# Reading a nanobody interface with a thioredoxin domain-containing protein

The target is a thioredoxin domain-containing protein, and the binder is a 116-residue nanobody (VHH).

Target sequence: MKKCETIEELATYIEEQQLVLLFIKTENCGVCDVMLRKVNYVLENYDYVEKIEILLQDMQEVAGRYAVFTGPTILLFHNGKEILRESRFISLENLERTIQLFEE

Starting nanobody: QLQLVESGGGLVQAGGSMRLSCAASGSSIGKRMGWHRQAPGKQRELVAAISPFVINYDDSVKGRFTISRDNTKNTVYLQMNSLKVEDTAVYYCARFKGRGSSGYYWGQGTQVTVSS

Structure prediction before any mutation:
């Protein structure tokens, strides 16, 4: 799993990779933990998706850069372009269906 | 070593129904499984796939075919209703190896013949 320490490192990594899932969580969020486990369950079947987890308290610049103010939030990027955004009530079917579009 | 064994094929009249089964041995069925078919003179094509949260069907079988699985029996099913002569093919069970582009584990296939 890639660890990014700054917003610049994160943005650069997202631009450099073909498909990136950004999972944004907050402190003391049980719903975030449950949703993260479900997202991992999907991603274990798709080895071409890079995942980055961000604790919002550790990198508050995410709010300004990506307009993310709550957890859990997922963003999916294709070659640096945001193609999926879901917060709070995340559809795992929609996520998996979107990931499958890039399967070779 | 994983082996996939299809059963349930045979001859059926158009408009009829048939259920195919795919039993795995030597390993579990995966979370991503599928049924493919190959008609004479054609390339093997996906018919139906089952994934953790997504089920896909070829447009030609939507509403007529249903893929399902029973993890306790280590088995994947294809229920085929309202069969057409165009459904005649060898049907193959497949387990995705990981990356979809390069690998499946295949069964040996079962013939389905739909007569008019």
């Amino acid at each position: 799993m890639k660890k990014c320490e700054t917003i610049e490192e994160l943005a650069t990594y997202i631009e450099e990779q073909q498909l990136v899932l950004l999972f944004i969580k907050t402190e003391n969020c049980g719903v975030c933990d449950v949703m993260l486990r479900k997202v991992n369950y999907v991603l274990e079947n798709y080895d071409y998706v890079e995942k980055i987890e961000i604790l919002l308290q550790d990198m508050q610049e995410v709010a300004g850069r990506y307009a993310v103010f709550t957890g859990p939030t997922i963003l999916l990027f294709h070659n640096g372009k945001e193609i999926l955004r879901e917060s709070r009530f995340i559809s795992l079917e929609n996520l998996e269906r979107t990931i499958q579009l890039f399967e070779e | 070593q994983l082996q996939l064994v299809e059963s349930g094929g045979g001859l059926v009249q158009a408009g009829g129904s048939m259920r195919l089964s795919c039993a795995a041995s030597g390993s579990s069925i995966g979370k991503r499984m599928g049924w493919h078919r190959q008609a004479p003179g054609k390339q093997r094509e996906l018919v139906a796939a089952i994934s953790p949260f997504v089920i896909n069907y070829d447009d030609s079988v939507k509403g007529r075919f249903t893929i399902s699985r029973d993890n306790t029996k280590n088995t994947v099913y294809l229920q085929m209703n309202s069969l057409k002569v165009e459904d005649t093919a060898v049907y193959y069970c497949a387990r995705f190896k990981g990356r979809g582009s390069s690998g499946y584990y295949w069964g040996q296939g079962t013939q389905v013949t739909v007569s008019s």

The site spans two helical stretches of the target, around Tyr41 to Asn45 and Leu92 to Phe102, along with nearby loop residues and the acidic end of the chain. Numbering runs sequentially along each chain and follows no antibody scheme. All structures and binding outcomes here are computed, not measured.

## Round 1: S51K+V54Y

Q: How is S51K+V54Y expected to bind relative to the starting design?

A: It is likely much impaired. In the binder's CDR2 loop, Ser51 hydrogen-bonds to target Gln100, while Val54 lies against target Glu93, Glu96, Arg97 and Gln100. The variant has no reliable modelled pose, perhaps because two larger side chains crowd this helix. The start remains the running best.

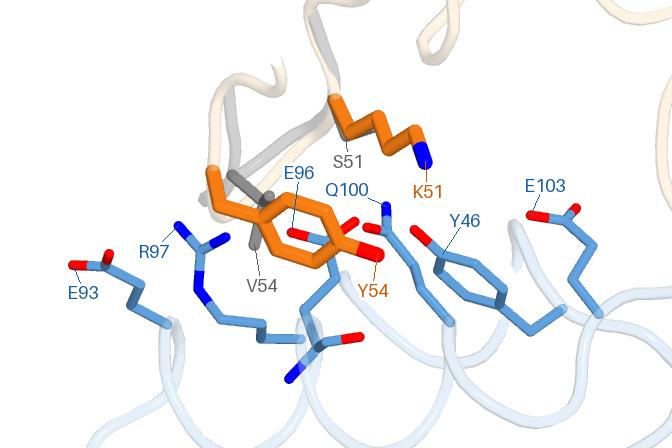
V54Y and S51K laid onto the earlier pose, with old side chains in gray, new ones in orange and target residues, including Glu96 and Gln100, in blue. Throughout, dashed lines are the polar contacts of just the one model drawn; the description keeps to bonds found in a majority of the models.

## Round 2: R32S+G98Y

Q: Does binding rise after R32S+G98Y?

A: No, it is predicted to fall. In CDR1, Arg32 rests on target Asn45 and Tyr46 and forms a salt bridge with Glu103, whereas serine offers only a hydrogen bond to Asn45. Tyr98 in CDR3 adds contacts with target Asn45, Tyr46, Gln100 and Glu103, but binder Ser51 loses its hydrogen bond. The gains apparently fail to cover the losses, and neither mutation is kept.

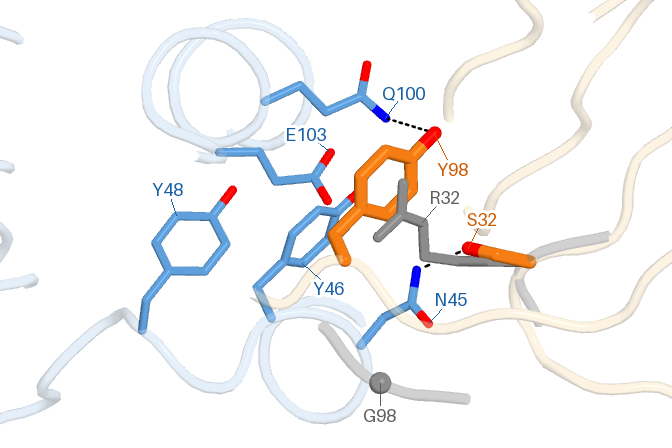
G98Y and R32S near target Asn45, Tyr46, Gln100 and Glu103, with the old binder laid onto the new pose.

## Round 3: S51G+F96L

Q: Does S51G+F96L make this a weaker binder?

A: Not weaker; the prediction is stronger, in fact. Gly51 gives up serine's hydrogen bond to target Gln100, and binder position 96 only grazes the target before and after. The gains lie elsewhere: binder Arg32 and Pro52 make new contacts with target Asn45, and binder Arg99 bonds to the backbone of target Phe102, though some other packing is lost. Smaller residues may let the loops settle differently. Both mutations join the running best.

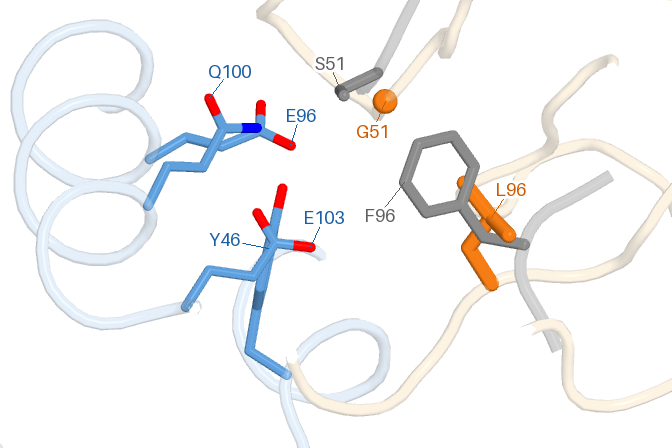
S51G and F96L with target Tyr46, Glu96, Gln100 and Glu103.

## Round 4: V54K+R99Y

Q: Does binding drop with V54K+R99Y?

A: Yes, predicted binding drops sharply. In the running best, Val54 packs against the helix around target Arg97. Binder Arg99 hydrogen-bonds to target Gln18 and Phe102 while leaning on Tyr48 and Glu103. The variant cannot be placed with confidence, so either replacement could be responsible. Both are set aside.

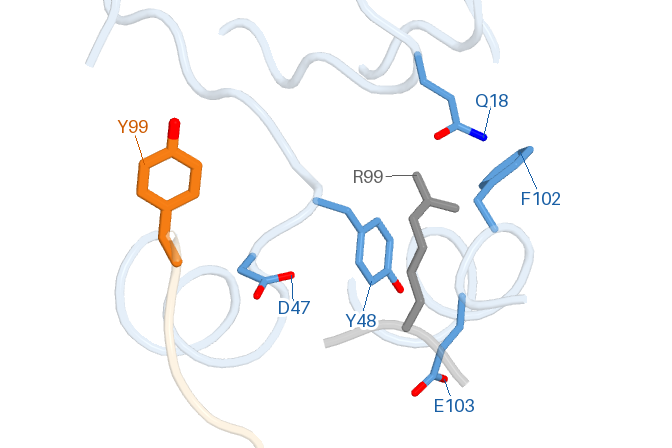
R99Y laid onto the earlier pose, near target Gln18, Tyr48, Phe102 and Glu103.

## Round 5: F53I+L96H

Q: What's the binding verdict on F53I+L96H?

A: Unfavorable, with much weaker binding predicted. Like Phe53, Ile53 contacts target Val42, Leu92 and Glu93 and keeps a backbone hydrogen bond to Glu96. Binder His96 hardly reaches the target, while binder Arg99 loses its hold on target Gln18 and Tyr48. An aromatic ring may fill the largely hydrophobic patch better, but an indirect effect of histidine is also possible. The running best stands.

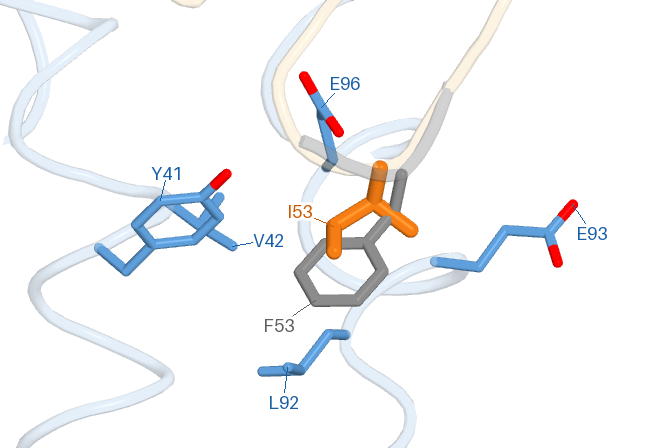
F53I among target Tyr41, Val42, Leu92, Glu93 and Glu96.

## Round 6: P52M+R95K

Q: Is P52M+R95K a better binder, a worse one, or equivalent?

A: A far worse binder, by prediction. Before the change, binder Pro52 sits against target Tyr41 and Asn45, and binder Arg95 hydrogen-bonds to that same asparagine. No dependable pose emerges afterward. Methionine lacks proline's rigidity and lysine has fewer hydrogen-bond donors than arginine, and either could matter. Neither is kept.

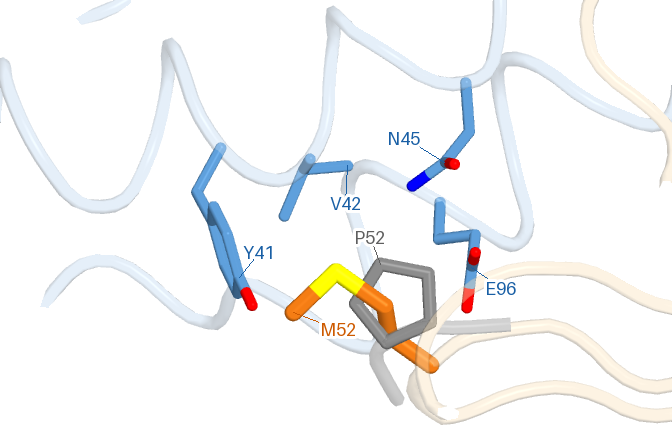
P52M beside target Tyr41, Val42, Asn45 and Glu96.

## Round 7: G51P+G100I

Q: What is expected of G51P+G100I relative to the running best?

A: Binding is likely much impaired. Pro51 packs against target Glu96, which glycine only brushes, but Ile100 loses the backbone hydrogen bond from Gly100 to target Glu104 and finds no stable partner. Glycine allows backbone shapes that proline and isoleucine resist, so loop strain is a plausible cause. Both glycines stay.

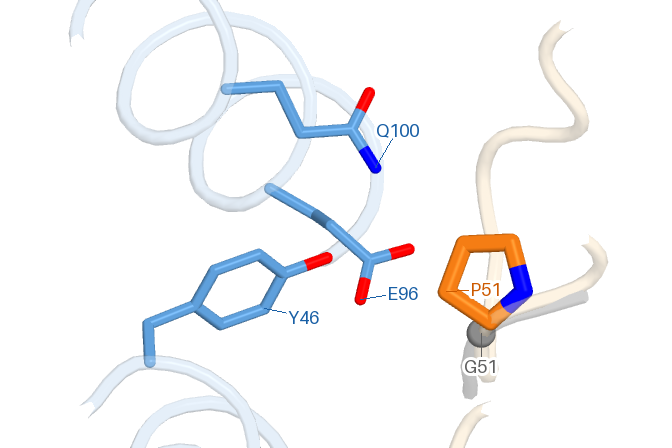
G51P with target Tyr46, Glu96 and Gln100.

## Round 8: V54I+G98K

Q: Does V54I+G98K raise binding?

A: No, computed binding falls steeply. Ile54 keeps valine's contacts and adds target Glu93, and Lys98 reaches target residues Glu44 to Asp47. Meanwhile, binder Arg99 loses its hydrogen bonds to target Gln18 and Phe102. The added bulk may disturb more valuable interactions than it creates, and the pair is dropped.

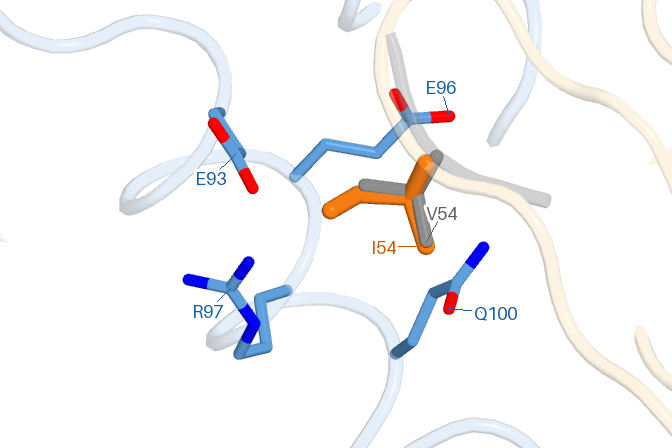
V54I against target Glu93, Glu96, Arg97 and Gln100.

## Round 9: P52L+G100S

Q: Would P52L+G100S weaken the binder?

A: Not weaker, just about equivalent in the prediction. Leu52 trades proline's contacts with target Tyr41 and Asn45 for packing on Val42 and a backbone hydrogen bond to Glu96. At binder position 100, the backbone hydrogen bond moves from target Glu104 to Glu103. Losses elsewhere, including the salt bridge of binder Arg32, may offset any gain. The running best is unchanged.

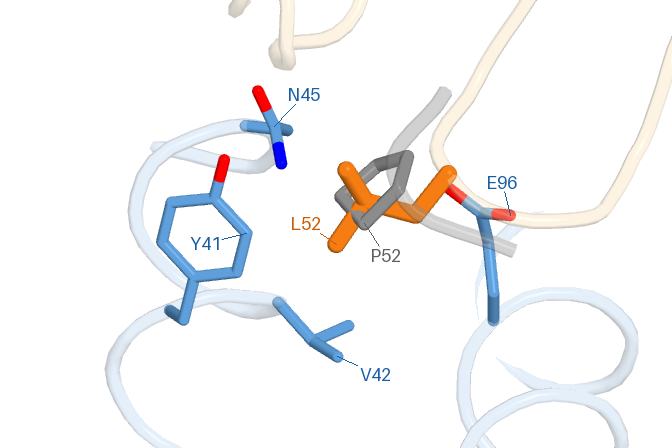
P52L near target Tyr41, Val42, Asn45 and Glu96.

## Round 10: G30W+S101K

Q: Does binding drop in the G30W+S101K variant?

A: Yes, it is predicted to drop. Trp30 retains glycine's backbone hydrogen bond to target Tyr41, with no new contact from its ring. Ser101 only skims target Glu104, and Lys101 makes no lasting contact despite its complementary charge. These small differences do not explain the decline. Neither mutation carries forward.

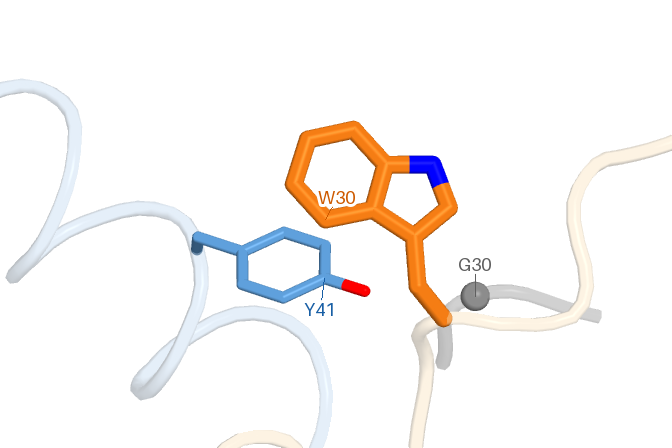
G30W next to target Tyr41.

## Round 11: P52E+G98A

Q: What's the verdict on P52E+G98A?

A: Unfavorable: far weaker binding is expected. Binder Pro52 normally meets target Tyr41 and Asn45, while binder Gly98 lightly touches target Asp47, Tyr48 and Glu103. The variant yields no trustworthy pose. A glutamate near target Glu96 could be repelled, though the alanine's share is unknown. The running best holds.

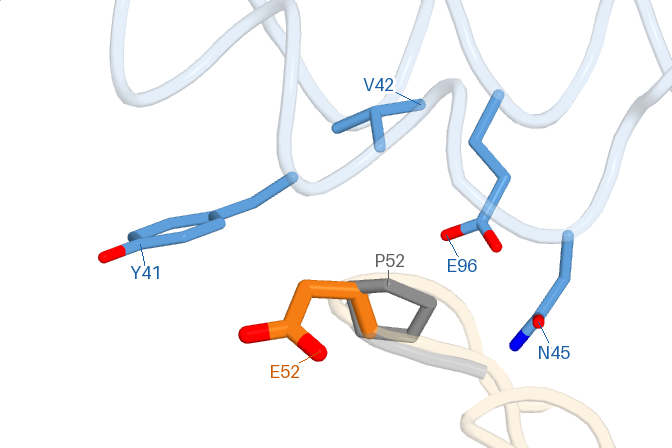
P52E with target Tyr41, Val42, Asn45 and Glu96.

## Round 12: V54N+L96H

Q: Is V54N+L96H better, worse, or equivalent?

A: Much worse, as modelled. Polar asparagine replaces a valine that packs against target Glu96, Arg97 and Gln100, and histidine replaces a leucine that scarcely meets target Asn45. The new pose is too uncertain to read. Losing nonpolar packing may hurt, but L96H also features in round 5's decline. Both are discarded.

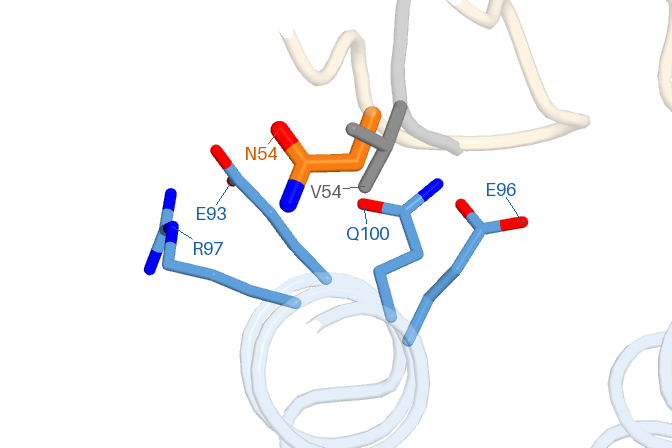
V54N beside target Glu93, Glu96, Arg97 and Gln100.

## Round 13: F53N+N56S

Q: How should F53N+N56S compare with the running best?

A: Binding is likely to be severely impaired. The binder gives up the ring that covers target Val42 and Leu92, and shortens the side chain that hydrogen-bonds to target Gln100. No convincing pose results. Asparagine is probably a poor match for those hydrophobic residues, and serine may not reach its partner. Phe53 and Asn56 remain in the binder.

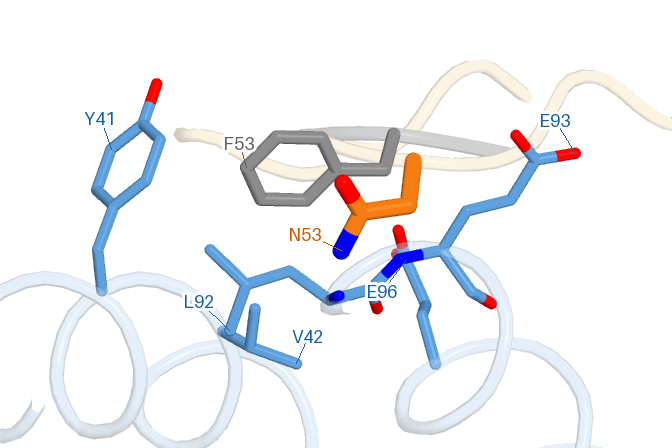
F53N laid onto the earlier pose, near target Val42, Leu92 and Glu93.

## Round 14: R32N+F53L

Q: Does binding go up with R32N+F53L?

A: No, it is predicted to fall a long way. Asparagine cannot reproduce the salt bridge from binder Arg32 to target Glu103, and leucine offers less surface than phenylalanine to target Val42 and Leu92. Without a reliable pose, both explanations are inferences. The pair is not retained.

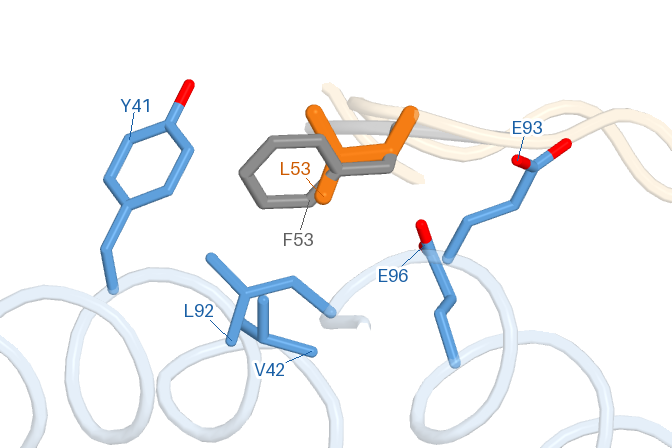
F53L among target Tyr41, Val42, Leu92, Glu93 and Glu96.

## Round 15: I29D+S101Y

Q: Is the binder any weaker with I29D+S101Y?

A: No, it is actually predicted to be stronger. Ile29 has no stable target contact, whereas Asp29 hydrogen-bonds to target Tyr41. Tyr101 replaces serine's glancing touch on target Glu104 with packing and a backbone hydrogen bond to Glu103. Binder Gly30 also gains a backbone hydrogen bond to target Asn45, and binder Pro52 exchanges that residue for target Val42 and Glu96. Either mutation may contribute, and both enter the running best.

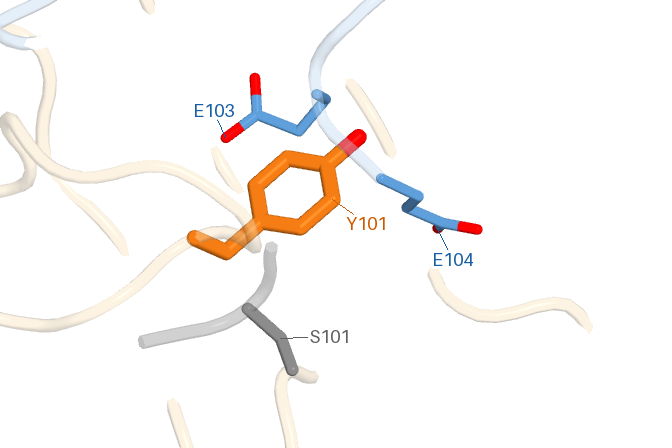
S101Y beside target Glu103 and Glu104.

## Round 16: V54I+Y101R

Q: Does V54I+Y101R lower binding?

A: Yes, modelled binding drops heavily. Ile54 again adds target Glu93, but Arg101 loses tyrosine's contacts with target Glu103 and only grazes Asp47. The pose shifts, and despite some new contacts, binder Arg32, Arg95 and Lys97 lose hydrogen bonds to target Tyr46, Asn45 and Asp47, respectively. Either mutation could drive the shift, and neither is kept.

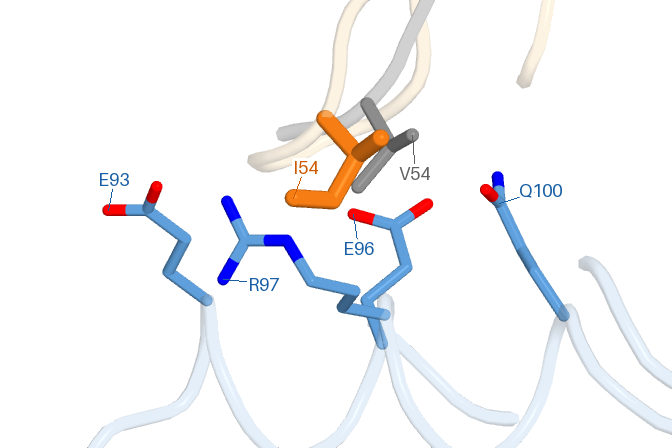
V54I with target Glu93, Glu96, Arg97 and Gln100.

## The overall best

The best design is the one from round 15. It carries I29D+S51G+F96L+S101Y and is predicted to bind far better than the start, with a confidently modelled interface.

Final nanobody: QLQLVESGGGLVQAGGSMRLSCAASGSSDGKRMGWHRQAPGKQRELVAAIGPFVINYDDSVKGRFTISRDNTKNTVYLQMNSLKVEDTAVYYCARLKGRGYSGYYWGQGTQVTVSS

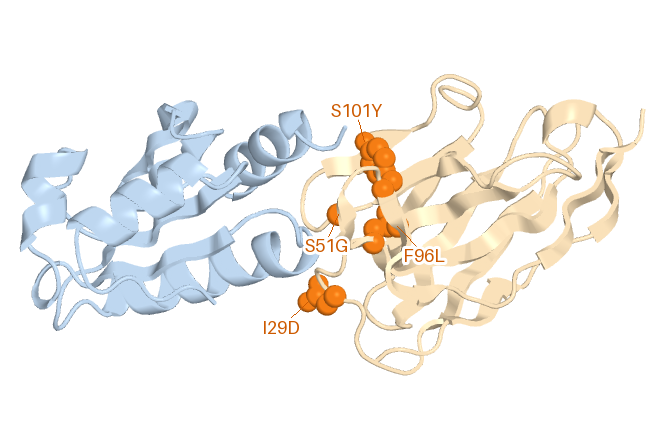
The final complex, with the target in pale blue, the binder in pale orange and side chains that differ from the start as orange spheres.

## What this target wants from a binder

Every round changes two residues, so preferences at single positions are inferences.

In CDR2, the predictions favor aromatic Phe53 against target Tyr41, Val42, Leu92 and Glu93, compact nonpolar Val54 against target Glu96, Arg97 and Gln100, and Asn56 as a hydrogen-bond partner for target Gln100. Every variant that alters binder position 53 or 54 fares far worse, even with conservative replacements. Glycine appears to suit binder position 51, and position 52 accepts proline or, alongside G100S, leucine.

In CDR1 and CDR3, they favor a polar network. Binder Asp29 hydrogen-bonds to target Tyr41. Three binder arginines contribute: Arg32 pairs with target Glu103, Arg95 bonds to target Glu44 and Asn45, and Arg99 reaches target Gln18 and Phe102. Binder Gly30, Lys97, Gly100 and Tyr101 add backbone hydrogen bonds, with the tyrosine also packing against target Glu103.

The predictions argue against polar or charged replacements at binder positions 52 to 54, lysine or proline at 51, and histidine at 96. No variant that enlarges binder Gly98 helps, even when it adds contacts. Nor does a positive charge at binder position 101 pay off beside the target's acidic tail, where neither lysine nor arginine forms a salt bridge.